Researcher: The target is the catalytic chain of a eukaryotic ferredoxin-thioredoxin reductase: MNKPNSSSNNVTNNFEAMRKFSEAYAKRTGTFFCVDIGVTAVVIEGLAKHKSQYGAPLCPCRHYDNKVKEVANTYWNCPCVPMRERRECHCMLFLPSESEFAGNNQTIDMKLLLESVESIN

The starting binder is a nanobody, numbered sequentially rather than by an antibody scheme: QGQLVESGGGLVQPGGSLRLSCADAGSISNYFSMGWYRQAPGKERELVARITGRGITSYADFVKGRFTISRDNAKSTLYLQMNSLKPEDTAMYYCAKLVRGDDGGFEMYWGQGTRVTVSA

Modelled complex:
């Protein structure tokens, strides 16, 4: 019996997974990425790191006293309850079209994303 | 308290130049990025140029080398040098600042805008 490929908690693999998730979720919900791609880049990196470290994409735009407990609670795992229920994304990753901070894109240019992460870090 | 005040707009002939300024009177010293946006009547606000806290710049495709964004951190001022202006550059120009808070969340601040009109 062939085992499925082991999933990698490697930040790079999770970075690509979070990018793909973000595009799909934005399209499904009719939301848009921020006018500043640097925000999109930093948030996707943060989601990828949390997924690698804690096994779930805990929101990177909040302070937590205990991230393991918050992951288990699920409330702030992306897409978080505020986003699912009220279209409130504290990271400015998923923005309603009426938001002054929403750009015009629901896709993410991978080259620009990688360059933006490097230019910020 | 991120107060942004734009200046330098005005009426100019096609082919002319203007330099927009954006003073950050709120003195937020740590920002993620700043940028210039424009909105023509009946159109959506669109990015013109942005600069990160590390000084990395990017421009919208329509700029085509005509505009240059820069900043003077000592004066807390952002600039947009606009050359070879065209009638289609007519718009209200807004300065924006993006700040990352202590909790890792983002806040974005807009100025009130300065009007640029390009016509004969």
């Amino acid at each position: 019996m062939n085992k499925p490929n082991s999933s990698s908690n490697n930040v790079t693999n999770n970075f690509e997974a979070m990018r793909k998730f973000s595009e799909a979720y934005a399209k499904r919900t009719g939301t848009f990425f921020c006018v500043d791609i640097g925000v999109t880049a930093v948030v996707i990196e943060g989601l990828a790191k949390h997924k690698s470290q804690y096994g779930a994409p805990l929101c990177p735009c909040r302070h937590y006293d205990n991230k393991v407990k918050e992951v288990a609670n699920t409330y702030w795992n992306c897409p978080c309850v505020p986003m699912r229920e009220r279209r409130e994304c504290h990271c400015m990753l998923f923005l309603p079209s009426e938001s002054e901070f929403a750009g015009n894109n629901q896709t993410i240019d991978m080259k620009l994303l990688l360059e933006s992460v490097e230019s910020i870090n | 308290q991120g107060q942004l005040v734009e200046s330098g707009g005005g009426l100019v002939q096609p082919g002319g130049s203007l330099r927009l300024s954006c003073a950050d009177a709120g003195s937020i010293s740590n920002y993620f990025s700043m940028g210039w946006y424009r909105q023509a009547p009946g159109k959506e606000r669109e990015l013109v140029a942005r600069i990160t806290g590390r000084g990395i710049t990017s421009y919208a495709d329509f700029v085509k080398g005509r505009f240059t964004i820069s900043r003077d951190n000592a004066k807390s001022t952002l600039y947009l040098q606009m050359n070879s202006l065209k009638p289609e550059d007519t718009a209200m120009y807004y300065c924006a600042k993006l700040v990352r808070g202590d909790d890792g969340g983002f806040e974005m601040y807009w100025g009130q805008g300065t009007r640029v009109t390009v016509s004969a």

Where does it sit?

Modeller: Its CDR3 lies along the target's loop from Pro60 to His63 and over a hydrophobic patch around Val39 and Met92. CDR1 and CDR2 meet target Asp36 and the chain's end, Ser119 to Asn121, while the framework covers target Val35 and Phe101. All structures and binding effects here are computed, not measured.

Researcher: Starting on the binder, is aspartate in place of Gly104 something I'd regret ordering?

Modeller: Probably; predicted binding gets far worse. This CDR3 glycine grazes target Pro60 and Cys61, and the variant has no reliable placement. A carboxylate may be unwelcome beside that loop, but such light contacts don't establish why.

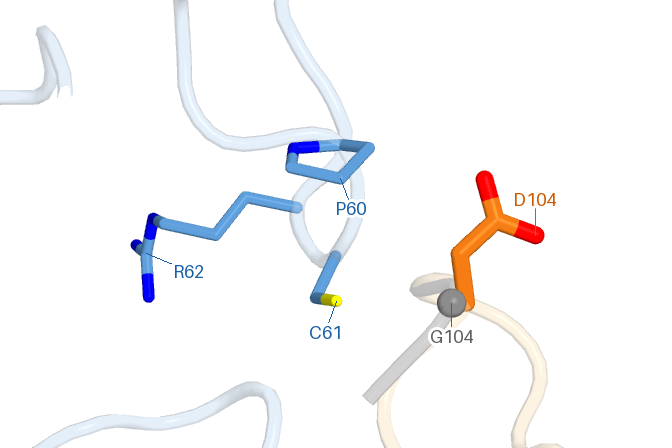
Aspartate in place of binder Gly104, with the old residue gray, the new one orange, and target Pro60, Cys61 and Arg62 blue. The close-ups each come from a single predicted structure, whose polar contacts are dashed; only those that persist from model to model count as bonds in the text.

Researcher: Suppose glycine were in place of Arg54. Would that make a poorer binder?

Modeller: Yes, a far poorer one is predicted. This CDR2 arginine rests against target Ile120 and Asn121. Glycine leaves no side chain to reach them, which may be why no convincing complex emerges.

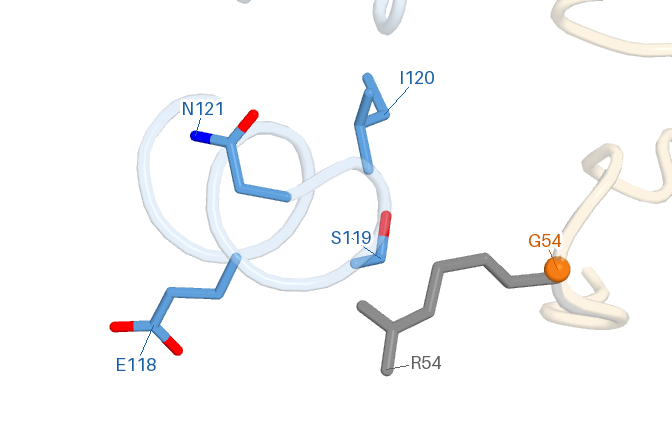
Glycine in place of binder Arg54, overlaid on the parent's pose, with target Glu118, Ser119, Ile120 and Asn121.

Researcher: Does arginine in place of Glu107 enhance binding?

Modeller: Yes, it enhances predicted binding, and this variant becomes the parent sequence for further substitutions. The charge at this CDR3 position reverses, but neither residue keeps a steady hold on the target, so contacts don't explain the gain.

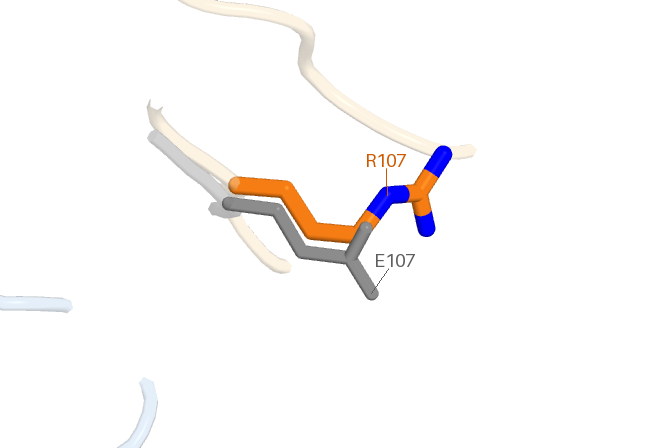
Arginine in place of binder Glu107, with no target residue near enough to draw.

Researcher: Determine whether binding rises with histidine in place of Leu98.

Modeller: No, it is predicted to fall sharply. The CDR3 leucine leans on target Val39, whereas the variant cannot be placed with confidence. A rigid, polar ring may fit that space poorly.

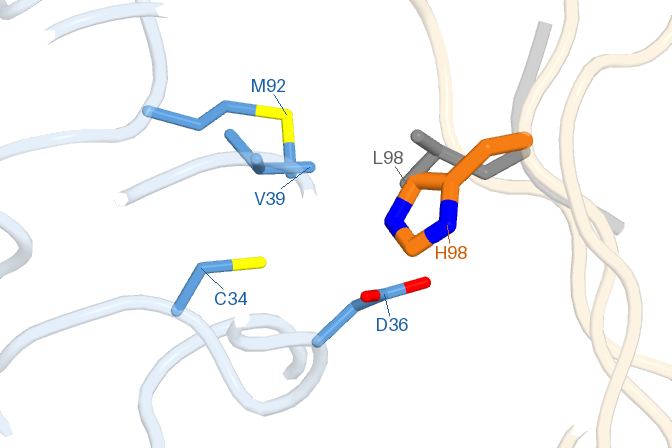
Histidine in place of binder Leu98, overlaid on the parent's pose, with target Cys34, Asp36, Val39 and Met92.

Researcher: Could you tell me how binding shifts, if at all, with glutamate in place of Asp103?

Modeller: The predicted shift is downward. Both residues make a backbone-to-backbone hydrogen bond from CDR3 to target Arg62, and glutamate also lies against it. Elsewhere, though, binder Glu44 loses its hydrogen bond and packing with target Asn104, and binder Met108 leaves target Val35. The longer side chain may nudge the whole nanobody out of position.

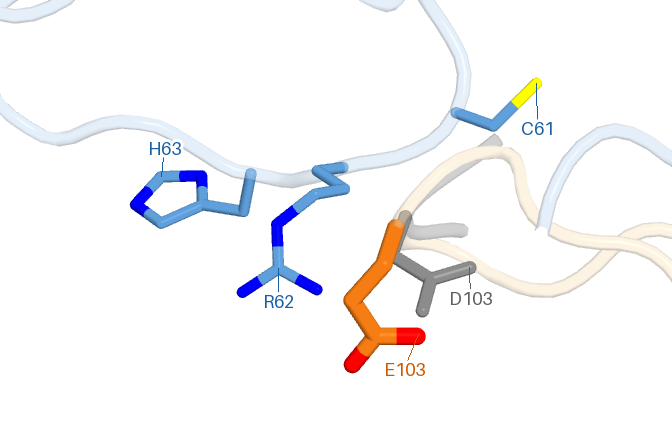
Glutamate in place of binder Asp103, with target Cys61, Arg62 and His63.

Researcher: Would I regret ordering tryptophan in place of Arg50, leucine in place of Gly105 and glutamate in place of Phe106 together?

Modeller: Probably; modelled binding gets far worse, with no dependable pose. In the parent sequence, CDR2's Arg50 forms a salt bridge with target Asp36. In CDR3, Gly105 skims target Cys61 and His90, and Phe106 covers target Val39, Val42 and Met92. Losing the bridge, crowding the loop or burying a charge could each hurt.

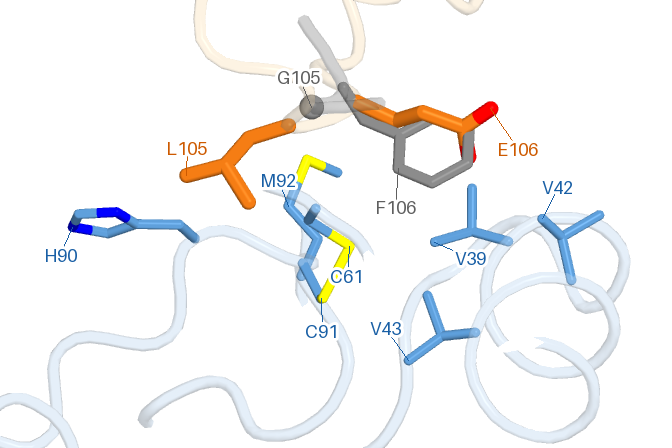
Glutamate in place of binder Phe106 and leucine in place of Gly105, overlaid on the parent's pose, with target residues including Val39, Cys61, His90 and Met92.

Researcher: Suppose it had glycine in place of Phe32, leucine in place of Thr52 and tryptophan in place of Gly105. Would it be a poorer binder?

Modeller: Yes, far poorer by prediction, and its placement becomes uncertain. CDR1's Phe32 sits against the target helix at Gly38, Val39 and Val42. CDR2's Thr52 only brushes target Ser119, as Gly105 does target Cys61 and His90. The variant removes a hydrophobic ring and adds bulk elsewhere, and I can't separate those effects.

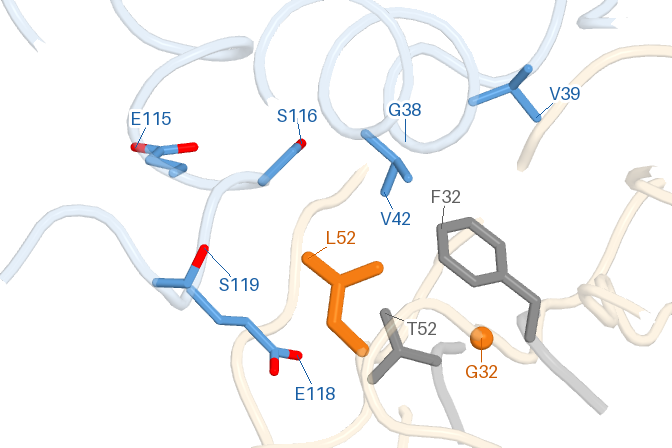
Glycine in place of binder Phe32 and leucine in place of Thr52, with target residues including Gly38, Val39, Val42 and Ser119.

Researcher: Does combining valine in place of Phe32, tyrosine in place of Phe106 and isoleucine in place of Met108 enhance binding?

Modeller: No, it greatly reduces predicted binding. Both phenylalanines contact target Val39 and Val42, and CDR3's Met108 reaches target Val35 and Phe101. The replacements remain largely hydrophobic, yet no credible pose results. Shape may matter here, or tyrosine's hydroxyl may lack a partner.

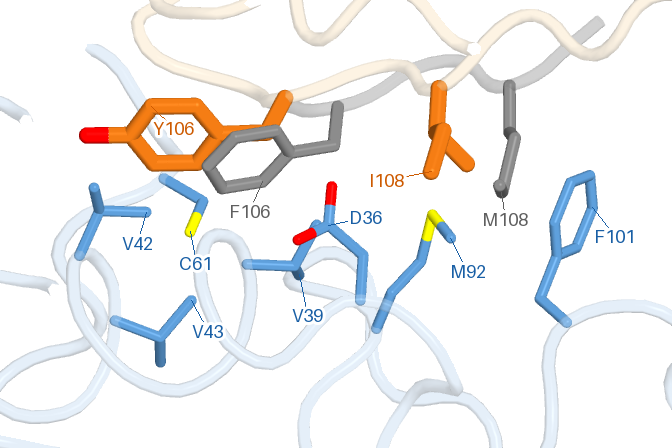
Tyrosine in place of binder Phe106 and isoleucine in place of Met108, with target residues including Val39, Val42, Met92 and Phe101.

Researcher: Determine whether binding rises with tryptophan in place of Arg54.

Modeller: No, computed binding falls steeply. In the current parent sequence, the arginine hydrogen-bonds to the backbone of target Ile120 and Asn121; with tryptophan, the complex is unresolved. Since glycine also fared badly, arginine's reach and polar tip probably matter more than bulk.

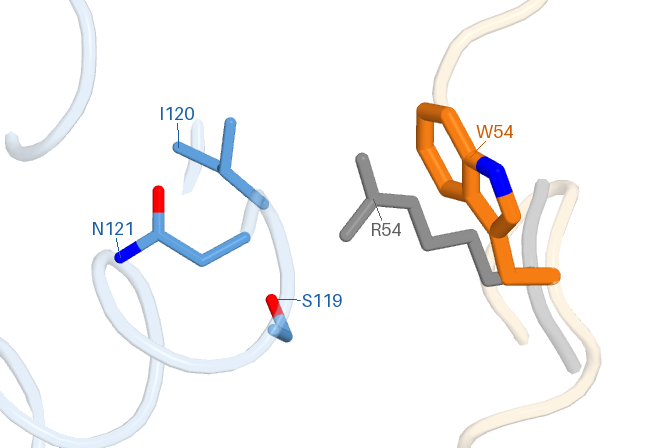
Tryptophan in place of binder Arg54, overlaid on the parent's pose, with target Ser119, Ile120 and Asn121.

Researcher: How does binding shift, if at all, with phenylalanine in place of Tyr31, lysine in place of Arg50 and lysine in place of Arg107?

Modeller: It is predicted to shift upward, and all three enter the parent sequence. Lys50 keeps the salt bridge to target Asp36 and now also nestles against it. Lys107 gains a glancing contact with target Met92, while CDR1's position 31 has no stable contact either way. The fit at Asp36 may help, but no substitution can take the credit alone.

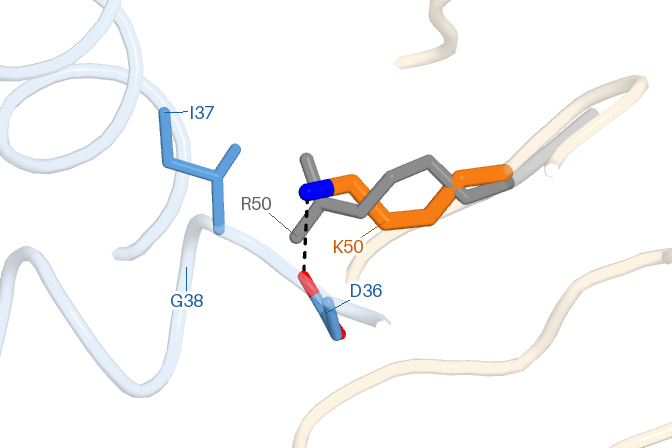
Lysine in place of binder Arg50, with target Asp36, Ile37 and Gly38.

Researcher: Would I regret ordering asparagine in place of Phe32, leucine in place of Arg100 and methionine in place of Phe106?

Modeller: Probably; expected binding gets far worse, with no trustworthy placement. Phe32 was covering target Gly38, Val39, Val42 and Ile120, and Phe106 target Val39, Cys91 and Met92. CDR3's Arg100 only grazed target Val42 and Pro60. The lost rings are plausible causes, though neither is changed alone.

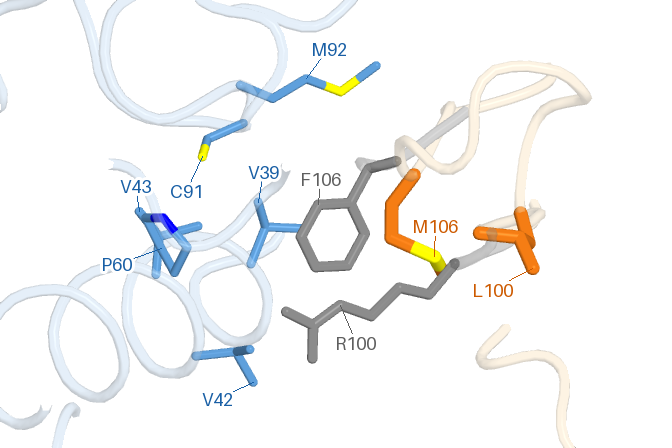
Methionine in place of binder Phe106 and leucine in place of Arg100, overlaid on the parent's pose, with target residues including Val39, Val42, Pro60 and Met92.

Researcher: Suppose histidine were in place of Lys50. Would the binder be poorer?

Modeller: Yes, it is predicted to be much poorer. Lysine lies against target Asp36 and pairs with its charge, while the variant finds no clear pose. Histidine is shorter and mostly neutral, so it probably cannot sustain that salt bridge.

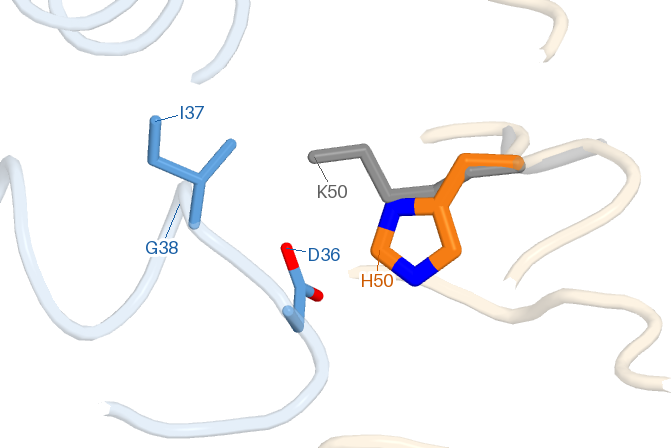
Histidine in place of binder Lys50, overlaid on the parent's pose, with target Asp36, Ile37 and Gly38.

Researcher: Does a variant with asparagine in place of Ile56, glutamine in place of Gly104 and tyrosine in place of Lys107 enhance binding?

Modeller: No, predicted binding is about the same, so the parent sequence stays. In CDR2, Asn56 keeps isoleucine's contact with target Ser119 and adds a hydrogen bond to its backbone. Gln104 settles against target Cys61 and Arg62, where glycine hardly met the loop, and Tyr107 brushes target Met92 as lysine did. Binder Phe106 gains target Cys61, but binder Asp103 loses its backbone bond to Arg62, so the changes may cancel. Position 104 can evidently hold a side chain, at least in this combination.

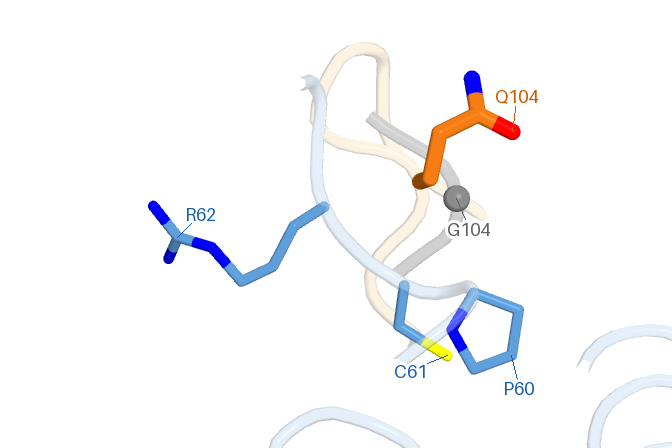
Glutamine in place of binder Gly104, with target Pro60, Cys61 and Arg62.

Researcher: Determine whether binding rises with threonine in place of Leu98.

Modeller: Yes, predicted binding rises greatly, and threonine joins the parent sequence. Leucine pressed against target Asp36 and Val39; threonine instead hydrogen-bonds to Asp36. Binder Lys50 loses its packing there but keeps the salt bridge. Along CDR3, Asp103 gains a backbone hydrogen bond with target His63, Gly105 gains one with target Cys61, and Phe106 reaches target Val43. A compact hydroxyl side chain probably suits the carboxylate and lets the loop settle, as bulkier leucine and histidine may not.

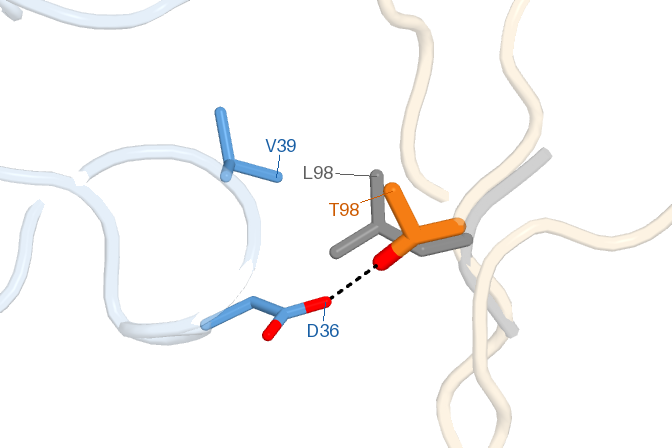
Threonine in place of binder Leu98, with target Asp36 and Val39.

Researcher: Could you tell me how binding shifts, if at all, with histidine in place of Ser33, valine in place of Asp103 and tryptophan in place of Met108?

Modeller: It shifts far downward in the prediction, leaving no reliable complex. CDR1's Ser33 was hydrogen-bonded to target Asp36, and Asp103 paired backbones with target Arg62 and His63. Met108 fitted among target Val35, Asp36, Met92 and Phe101. The new rings might crowd Asp36, or valine might distort CDR3.

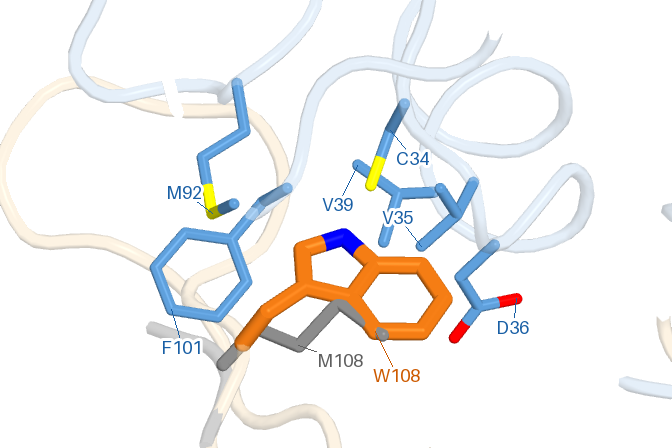
Tryptophan in place of binder Met108, overlaid on the parent's pose, with target residues including Val35, Asp36, Met92 and Phe101.

Researcher: Would I regret ordering threonine in place of Ile56, threonine in place of Phe106 and leucine in place of Met108?

Modeller: Probably; computed binding gets far worse, and the pose is undetermined. Ile56 was touching target Ser119, and Met108 lay between target Val35, Asp36, Met92 and Phe101. Phe106 spanned target Val39, Val42, Val43, Cys61, Cys91 and Met92, with a backbone bond to His90. Threonine is unlikely to fill that space, although the other substitutions may contribute.

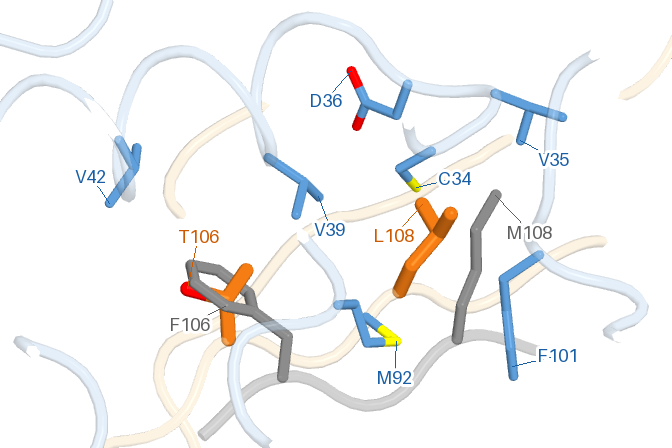
Threonine in place of binder Phe106 and leucine in place of Met108, with target residues including Val35, Val39, Val42, Met92 and Phe101.

Researcher: Which variant ranks best overall?

Modeller: The one with phenylalanine in place of Tyr31, lysine in place of Arg50, threonine in place of Leu98 and lysine in place of Glu107. It is predicted to bind far better than the start, with a confidently modelled interface: QGQLVESGGGLVQPGGSLRLSCADAGSISNFFSMGWYRQAPGKERELVAKITGRGITSYADFVKGRFTISRDNAKSTLYLQMNSLKPEDTAMYYCAKTVRGDDGGFKMYWGQGTRVTVSA

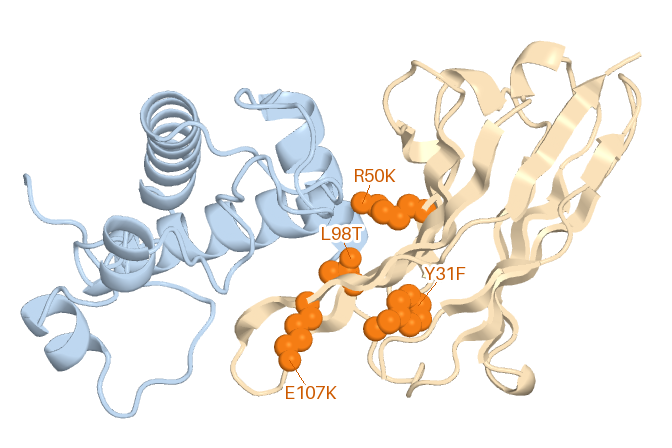
The whole final complex, with the target pale blue, the binder pale orange and side chains that differ from the start as orange spheres.

Researcher: What does this target want from a binder?

Modeller: The predictions favor polar partners around target Asp36: a flexible positive side chain at binder position 50, and small hydroxyl side chains at 98 and, less certainly, 33. They favor arginine at binder position 54 for the target's C-terminal end, and a CDR3 backbone that pairs with target Cys61 to His63. At binder position 107, a positive residue is favored over glutamate, for unclear reasons.

They also favor keeping binder Phe32 and Phe106 on the target's valine-rich helix, and binder Met108 against target Val35 and Phe101, though that evidence comes from combined substitutions. Framework Tyr37 and Trp110 add cover there but are never varied.

In the binder, the predictions argue against histidine at 50 or 98, glycine or tryptophan at 54, glutamate at 103, aspartate at 104, and reshaping several hydrophobic contacts at once.